Side-chain replacements in a minibinder for a PaaI family thioesterase

The target is a PaaI family thioesterase from Eggerthellales: MSGVYTTDNSWMEEVDFSDEEQRCKALDARDAESFNGMLGIRFAEQSPDRTVAELDIHPRLFQPFGFLHGGVTLALVEAAASRAVDMRADYEKERPFGVHIEIDHKKPGRQGVLRAIATFDHQEKNKQIWNIEVRDEDDDIVSDGIFVTKIVSLERLAQKQAEREGNK

The starting design is an 83-residue minibinder: SDEARARQARQAQTLLDLFARMIRDHQGLMARLAEAGDPDGMIRAQQAYMQQVRVAVAHYNAIMAGDNEAADRLLAELLRLMS

A model of the two together, with the target as the first chain:
């Protein structure tokens, strides 16, 4: 299942990633019965600094306004952001949590392919700041913004659980 | 038929509106839990979100199958999970 802000990347452990293309095909195969697969979202790139998710603008998804529904654009952005964080997380020691997304919509998508492009900007302690752009096939910006991830160590998770149970 | 296709389009739009709300509500909850320093709460919120997504997918499949009784039932379940 591909969901934004997942704390589990066990699907990556099941695939022997040898290159980006094979990894992206594995992501698409796992998504086939998920909401991403239902929308036709596929991954074109996934690396520590850059992840690209794509979809074809489909008329059945754009009713009744004749333009891409904003929820589809948001889903595409969330798909890109969710997989972008996987390449930088050490799941043996930490968990990423998406805590903020801010998107400014510039114009509607109408036809062709939309691409959501997540690019790593920087990390401040345990917060990662990512840039997000959605572009059409003419490379015009449809939407842009930022995505913020909080990285929490497994040690801190265990400490907070003990404190909540009154153990200190 | 044209009526059946119009119904499916309306149902699909409603689901997309709900999915946008699901994403925004989840982000808001995660931001609040992160600020409160509650990582266990964040894990549980993520699990609840994944359950909502699973029901949303089932709802979509019912819409596309033209099974309006199942679609109505799954919409009600999705709304209950989101409340």
């Amino acid at each position: 299942m591909s969901g934004v802000y997942t704390t589990d990347n066990s699907w990556m452990e099941e695939v022997d990633f040898s290159d980006e293309e094979q990894r992206c095909k594995a992501l698409d195969a796992r998504d086939a019965e998920s909401f991403n697969g239902m929308l036709g979202i596929r991954f074109a790139e996934q690396s520590p600094d850059r992840t690209v998710a794509e979809l074809d603008i489909h008329p059945r998804l754009f009713q009744p306004f004749g333009f891409l529904h904003g929820g589809v654009t948001l889903a595409l952005v969330e798909a890109a952001a969710s997989r972008a964080v996987d390449m930088r997380a050490d799941y043996e020691k930490e968990r990423p949590f998406g805590v903020h997304i801010e998107i400014d919509h510039k114009k509607p998508g109408r036809q062709g392919v939309l691409r959501a492009i997540a690019t790593f900007d920087h990390q401040e302690k345990n917060k990662q700041i990512w840039n997000i752009e959605v572009r059409d096939e003419d490379d015009d910006i449809v939407s842009d913004g930022i995505f913020v991830t909080k990285i929490v160590s497994l040690e801190r998770l265990a400490q907070k659980q003990a404190e909540r149970e009154g153990n200190k | 038929s044209d009526e059946a296709r119009a119904r499916q389009a309306r149902q699909a739009q409603t689901l997309l509106d709900l999915f946008a709300r699901m994403i925004r509500d989840h982000q808001g909850l995660m931001a609040r839990l992160a600020e409160a320093g509650d990582p266990d709460g964040m894990i549980r919120a993520q699990q609840a979100y994944m359950q909502q997504v699973r029901v949303a997918v089932a709802h979509y499949n019912a819409i596309m199958a033209g099974d309006n009784e199942a679609a109505d039932r799954l919409l009600a379940e999705l709304l209950r999970l989101m409340s």

Two binder helices cover a site that includes the target's helical residues Phe35, Met38 and Gly71 to Glu78, a strand running through Phe97 to Ile101, and a basic stretch around Lys160 and Arg164. Every structure here, like every gain, loss or tie, is a computational estimate rather than a measurement. Each mutant is built from and compared with the working design, the best sequence so far.

In the binder, Gln27 on helix 1 hydrogen-bonds to target Glu78 and touches Ile101, while Pro39 on helix 2 rests against target Leu157 and Lys160. Is Q27Y+P39Y likely to reinforce the interaction?

Prediction: Yes, greatly, and this becomes the working design. Tyr27 keeps the hydrogen bond and lies against target Gly98 to Ile101 and Phe147. Tyr39 meets target Lys150, Val152, Arg156 and Lys160. The rings probably bury more surface, though their contributions cannot be separated.

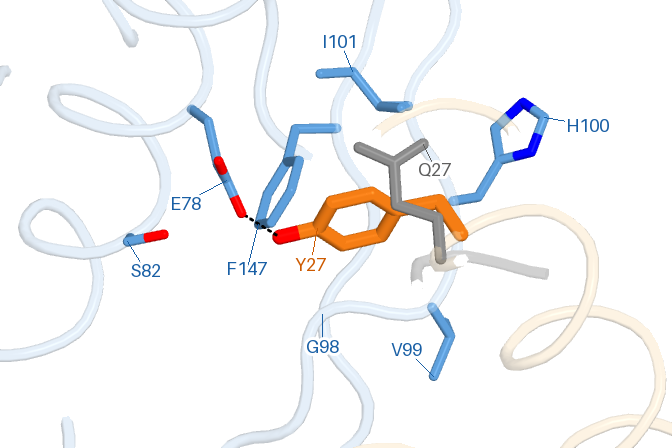
Q27Y beside target Glu78, Ile101 and Phe147, with the old side chain gray, the new one orange and target residues blue. Here and below, any dashes link polar atoms that lie close in one sampled model; the text goes by what most predictions agree on, which may be fewer bonds.

Binder Arg5 on helix 1 has no lasting target contact, and Tyr49 on helix 2 hydrogen-bonds to target Glu78. How does R5H+Y49E affect the favourability of binding?

Prediction: It is about the same, so the working design stands. His5 grazes target Arg60, and Glu49 puts a like charge near target Glu78. The contacts do not explain why this is tolerated.

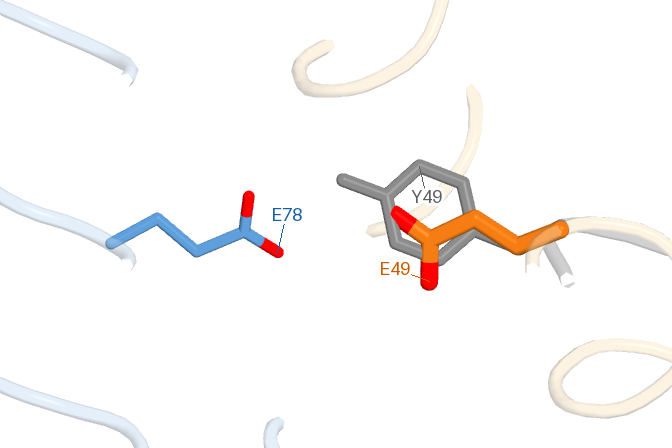
Y49E next to target Glu78.

On binder helix 1, Leu16 sits against target His69 and Val72, and Asp17 hydrogen-bonds to that histidine. Is L16K+D17E likely to gain or lose affinity?

Prediction: It loses a great deal and is dropped. The binder shifts, leaving Lys16 by target Gly66 and Phe67 and Glu17 without a stable partner. A charge in a nonpolar spot, the lost hydrogen bond or both could be responsible.

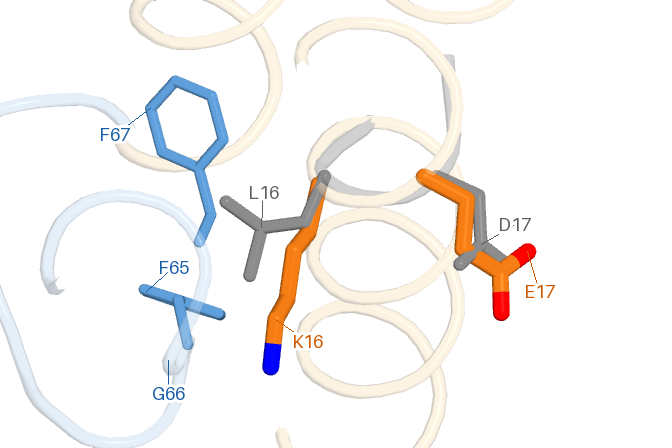
L16K+D17E near target Phe65, Gly66 and Phe67, with the old binder laid onto the new pose.

Binder Tyr27 and Tyr49 both hydrogen-bond to target Glu78, and Tyr27 also covers the target strand. What happens to binding with Y27N+Y49R?

Prediction: Binding deteriorates sharply, so both tyrosines stay. Asn27 reaches only target His100 and Ile101, while Arg49 forms a salt bridge with target Glu78. Since position 49 tolerates glutamate, losing the ring at 27 is the likelier cause, but that change is not tested alone.

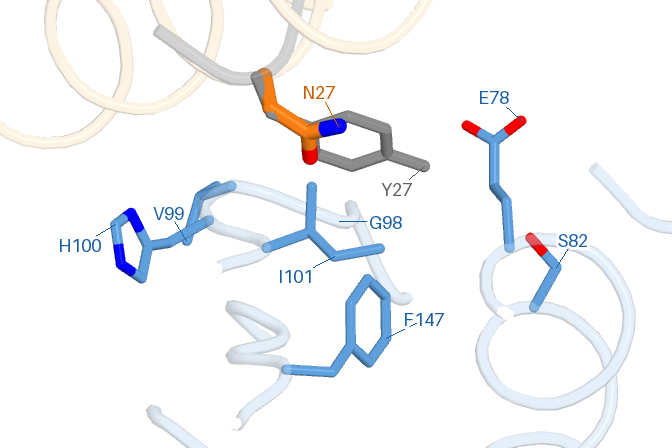
Y27N among target Glu78, Gly98 to Ile101 and Phe147.

Binder Arg5 still has no regular partner on the target. Is R5W likely to reinforce the interaction?

Prediction: No, it is likely left as is, and Arg5 stays. Trp5 leans on target Arg60, but as with histidine, a contact here seems too peripheral to matter.

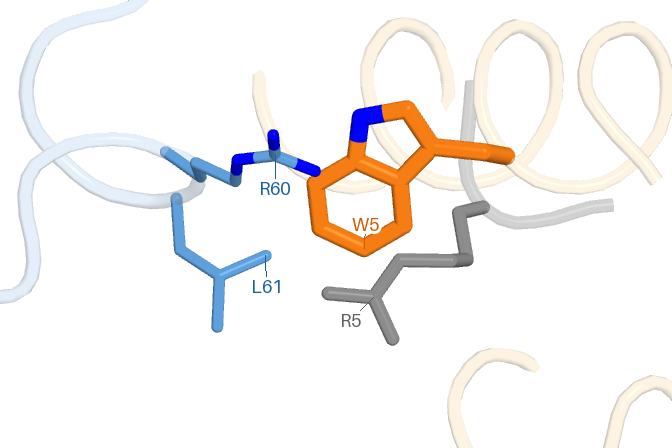
R5W beside target Arg60 and Leu61.

Ala20 on binder helix 1 only brushes target Gly71 and Leu74. How does A20E affect the favourability of binding?

Prediction: It goes up, and Glu20 joins the working design. It settles against target Gly71, while binder Leu16 and Arg24 pick up target Leu61 and Leu74, respectively, and binder Asp40 loses contact with target Arg164. No new salt bridge appears, so a closer fit may matter more than charge.

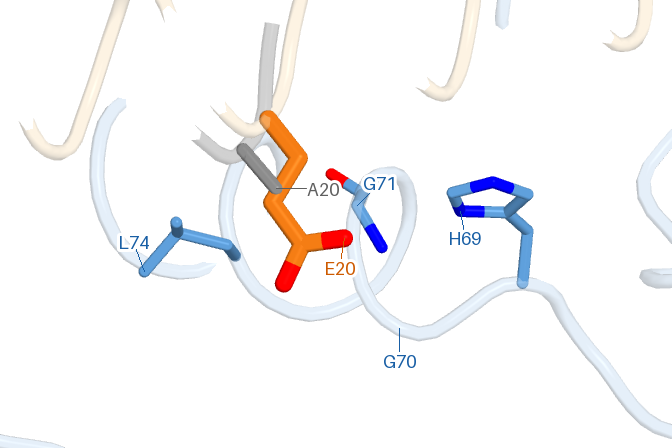
A20E near target His69, Gly70, Gly71 and Leu74.

Ile23 on binder helix 1 nestles against target Leu74 and Ala75. Is I23R likely to gain or lose affinity?

Prediction: It loses heavily, so Ile23 is retained. Arg23 keeps those neighbours and forms a salt bridge with target Glu78, but binder Gln13, Leu16 and Phe19 each lose a contact. The ion pair probably cannot repay the cost of crowding a long, charged side chain into this largely nonpolar patch.

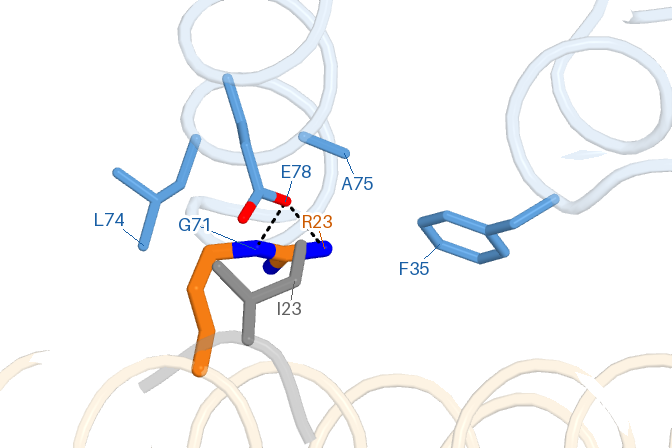
I23R among target Phe35, Leu74, Ala75 and Glu78.

On binder helix 1, Ala12 makes no consistent contact, and Ala31 shares a backbone-to-backbone hydrogen bond with target Val99. What happens to binding with A12I+A31G?

Prediction: Binding improves, and both replacements are carried forward. Ile12 just reaches target Arg60, Gly31 preserves the hydrogen bond, and binder Asp40 regains target Arg164. Glycine might let the helix sit closer to the strand, but the contacts give neither replacement clear credit.

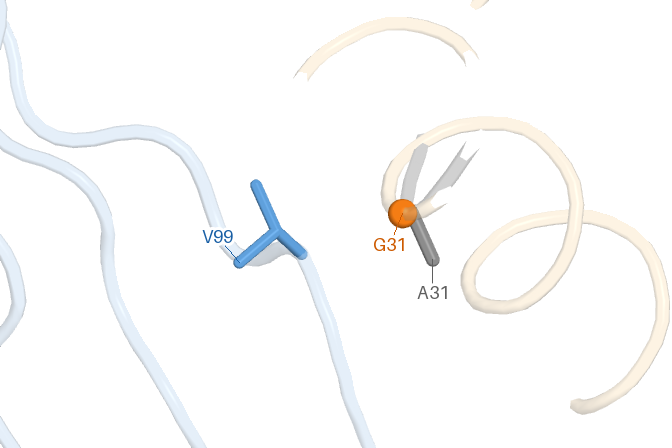
A31G opposite target Val99.

On binder helix 2, Ile43 and Gln46 both touch target Phe97, and Gln46 also meets target Tyr5. Is I43L+Q46N likely to reinforce the interaction?

Prediction: No, it changes little, and neither is kept. Leu43 holds on to target Phe97, which the shorter Asn46 only skims. Leucine is presumably an adequate nonpolar substitute, and the glutamine's contacts may be worth little.

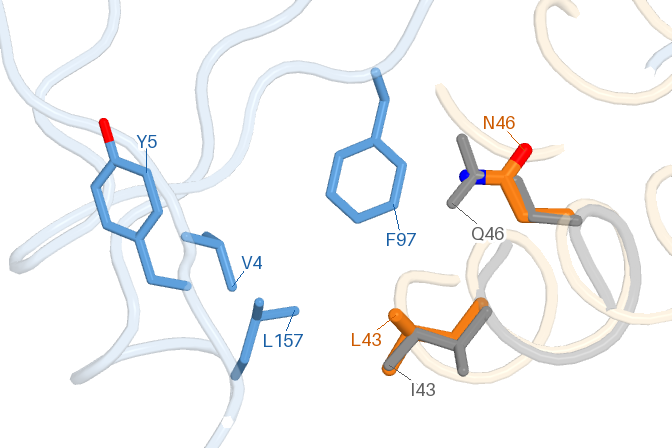
I43L+Q46N near target Tyr5, Phe97 and Leu157.

Phe19 on binder helix 1 lies against target Phe35 and Ala75. How does F19M affect the favourability of binding?

Prediction: It rises, and Met19 enters the working design. It keeps both partners and adds target Leu39, Gly71 and Val72. Target Phe35 gains binder Met22 and Ile23 as neighbours, though it loses Val57. A flexible side chain probably follows this hydrophobic pocket better than a rigid ring.

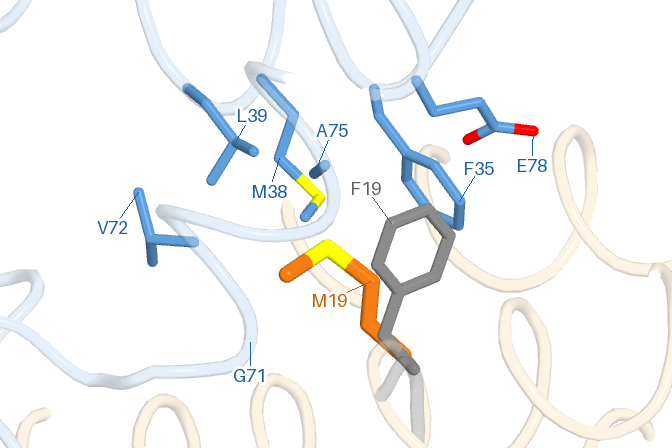
F19M among target Phe35, Leu39, Gly71, Val72 and Ala75.

On binder helix 2, Gln46 now contacts target Phe97, and Met50 contacts target Tyr5. Is Q46W+M50N likely to gain or lose affinity?

Prediction: Likely neither, so the working design is unchanged. Trp46 meets target Ser2 and Phe97, while Asn50 lightly touches target Ser2 to Val4. The target's N-terminus appears to offer little to gain or lose.

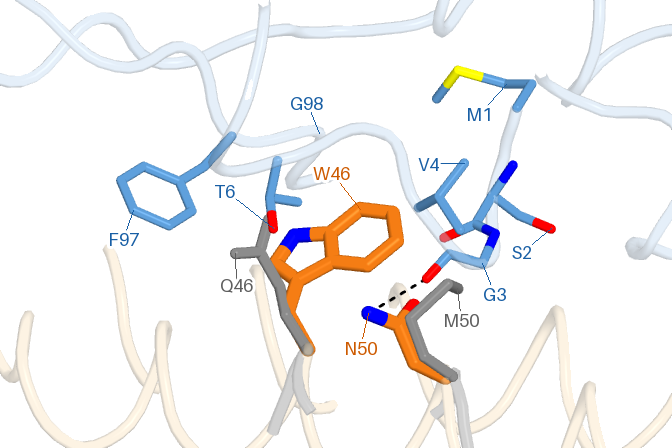
Q46W+M50N near target Met1 to Val4 and Phe97.

Asp40 on binder helix 2 forms a salt bridge with target Arg164. What happens to binding with D40E?

Prediction: Binding stays level, and Asp40 remains. Glu40 makes the same bridge, suggesting that either length of acid can reach the flexible arginine.

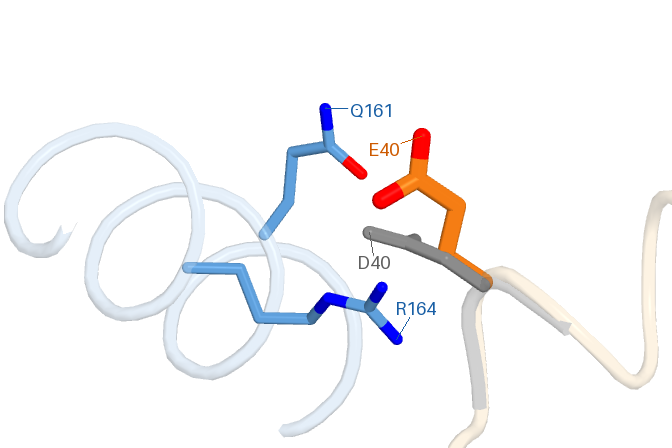
D40E beside target Gln161 and Arg164.

Asp38 in the binder's loop also pairs with target Arg164, while Tyr60 on helix 2 touches target Met38 and hydrogen-bonds to target Arg60. Is D38E+Y60N likely to reinforce the interaction?

Prediction: No, it is much the same, and the pair is set aside. Glu38 maintains the salt bridge, and Asn60 still touches target Met38 but lacks the hydrogen bond. That bond may add little if water can readily replace it.

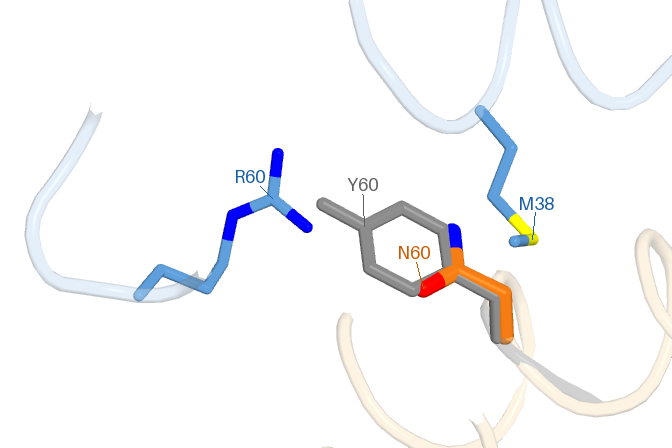
Y60N beside target Met38 and Arg60.

Binder Ile23 now contacts target Phe35, Leu74, Ala75 and Glu78. Further along helix 1, Ala34 touches target Val99, and its backbone hydrogen-bonds to target Lys150. Is I23M+A34S likely to gain or lose affinity?

Prediction: Affinity probably holds, and neither is adopted. Met23 has the same neighbours, consistent with a preference for nonpolar side chains here. Ser34 adds a hydrogen bond to target Lys150, with no evident net benefit.

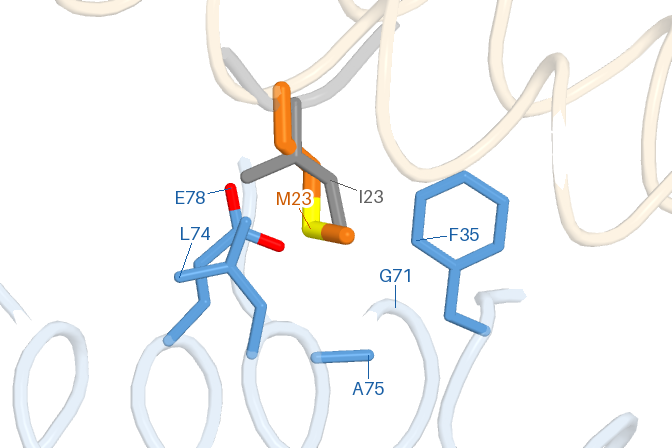
I23M among target Phe35, Leu74, Ala75 and Glu78.

Met30 on binder helix 1 rests on target Phe97 and Val99. How does M30R affect the favourability of binding?

Prediction: It is essentially unaffected, and Met30 stays. Arg30 trades that packing for a hydrogen bond to the backbone of target Gly98. Binder Tyr39 gains contacts while Tyr27 loses some, so the changes may cancel.

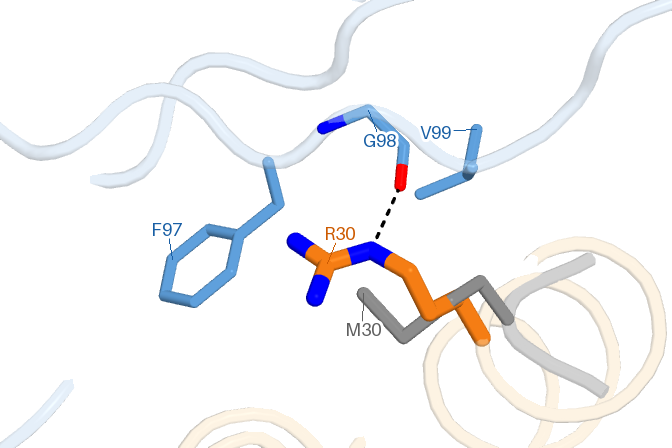
M30R along target Phe97, Gly98 and Val99.

The best design overall carries A12I+F19M+A20E+Q27Y+A31G+P39Y. Its interface is modelled with confidence, and it is predicted to bind far better than the start.

Its sequence is: SDEARARQARQIQTLLDLMERMIRDHYGLMGRLAEAGDYDGMIRAQQAYMQQVRVAVAHYNAIMAGDNEAADRLLAELLRLMS

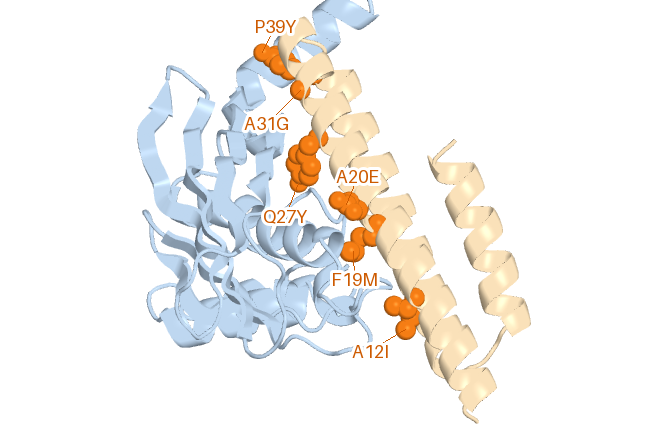
The final complex, with the target pale blue, the binder pale orange and side chains that differ from the start as orange spheres.

Against this target, the predictions favour a binder whose first helix carries much of the interface. That means leucine at 16 beside a hydrogen-bonding Asp17, flexible methionine at 19, glutamate at 20 against target Gly71, and isoleucine or methionine at 23. They also favour tyrosines at 27 and 39, covering the target strand and the region from Lys150 to Lys160, and Ile12 with Gly31, each introduced only as a pair.

Binder positions 38 and 40 accept either acid opposite target Arg164, and the replacements tried at 5, 30, 34, 43, 46, 50 and 60 bring no predicted benefit. The changes to avoid are arginine at 23, Lys16 with Glu17, and Asn27 with Arg49. In these models, a new salt bridge to target Glu78 does not make up for disrupted packing.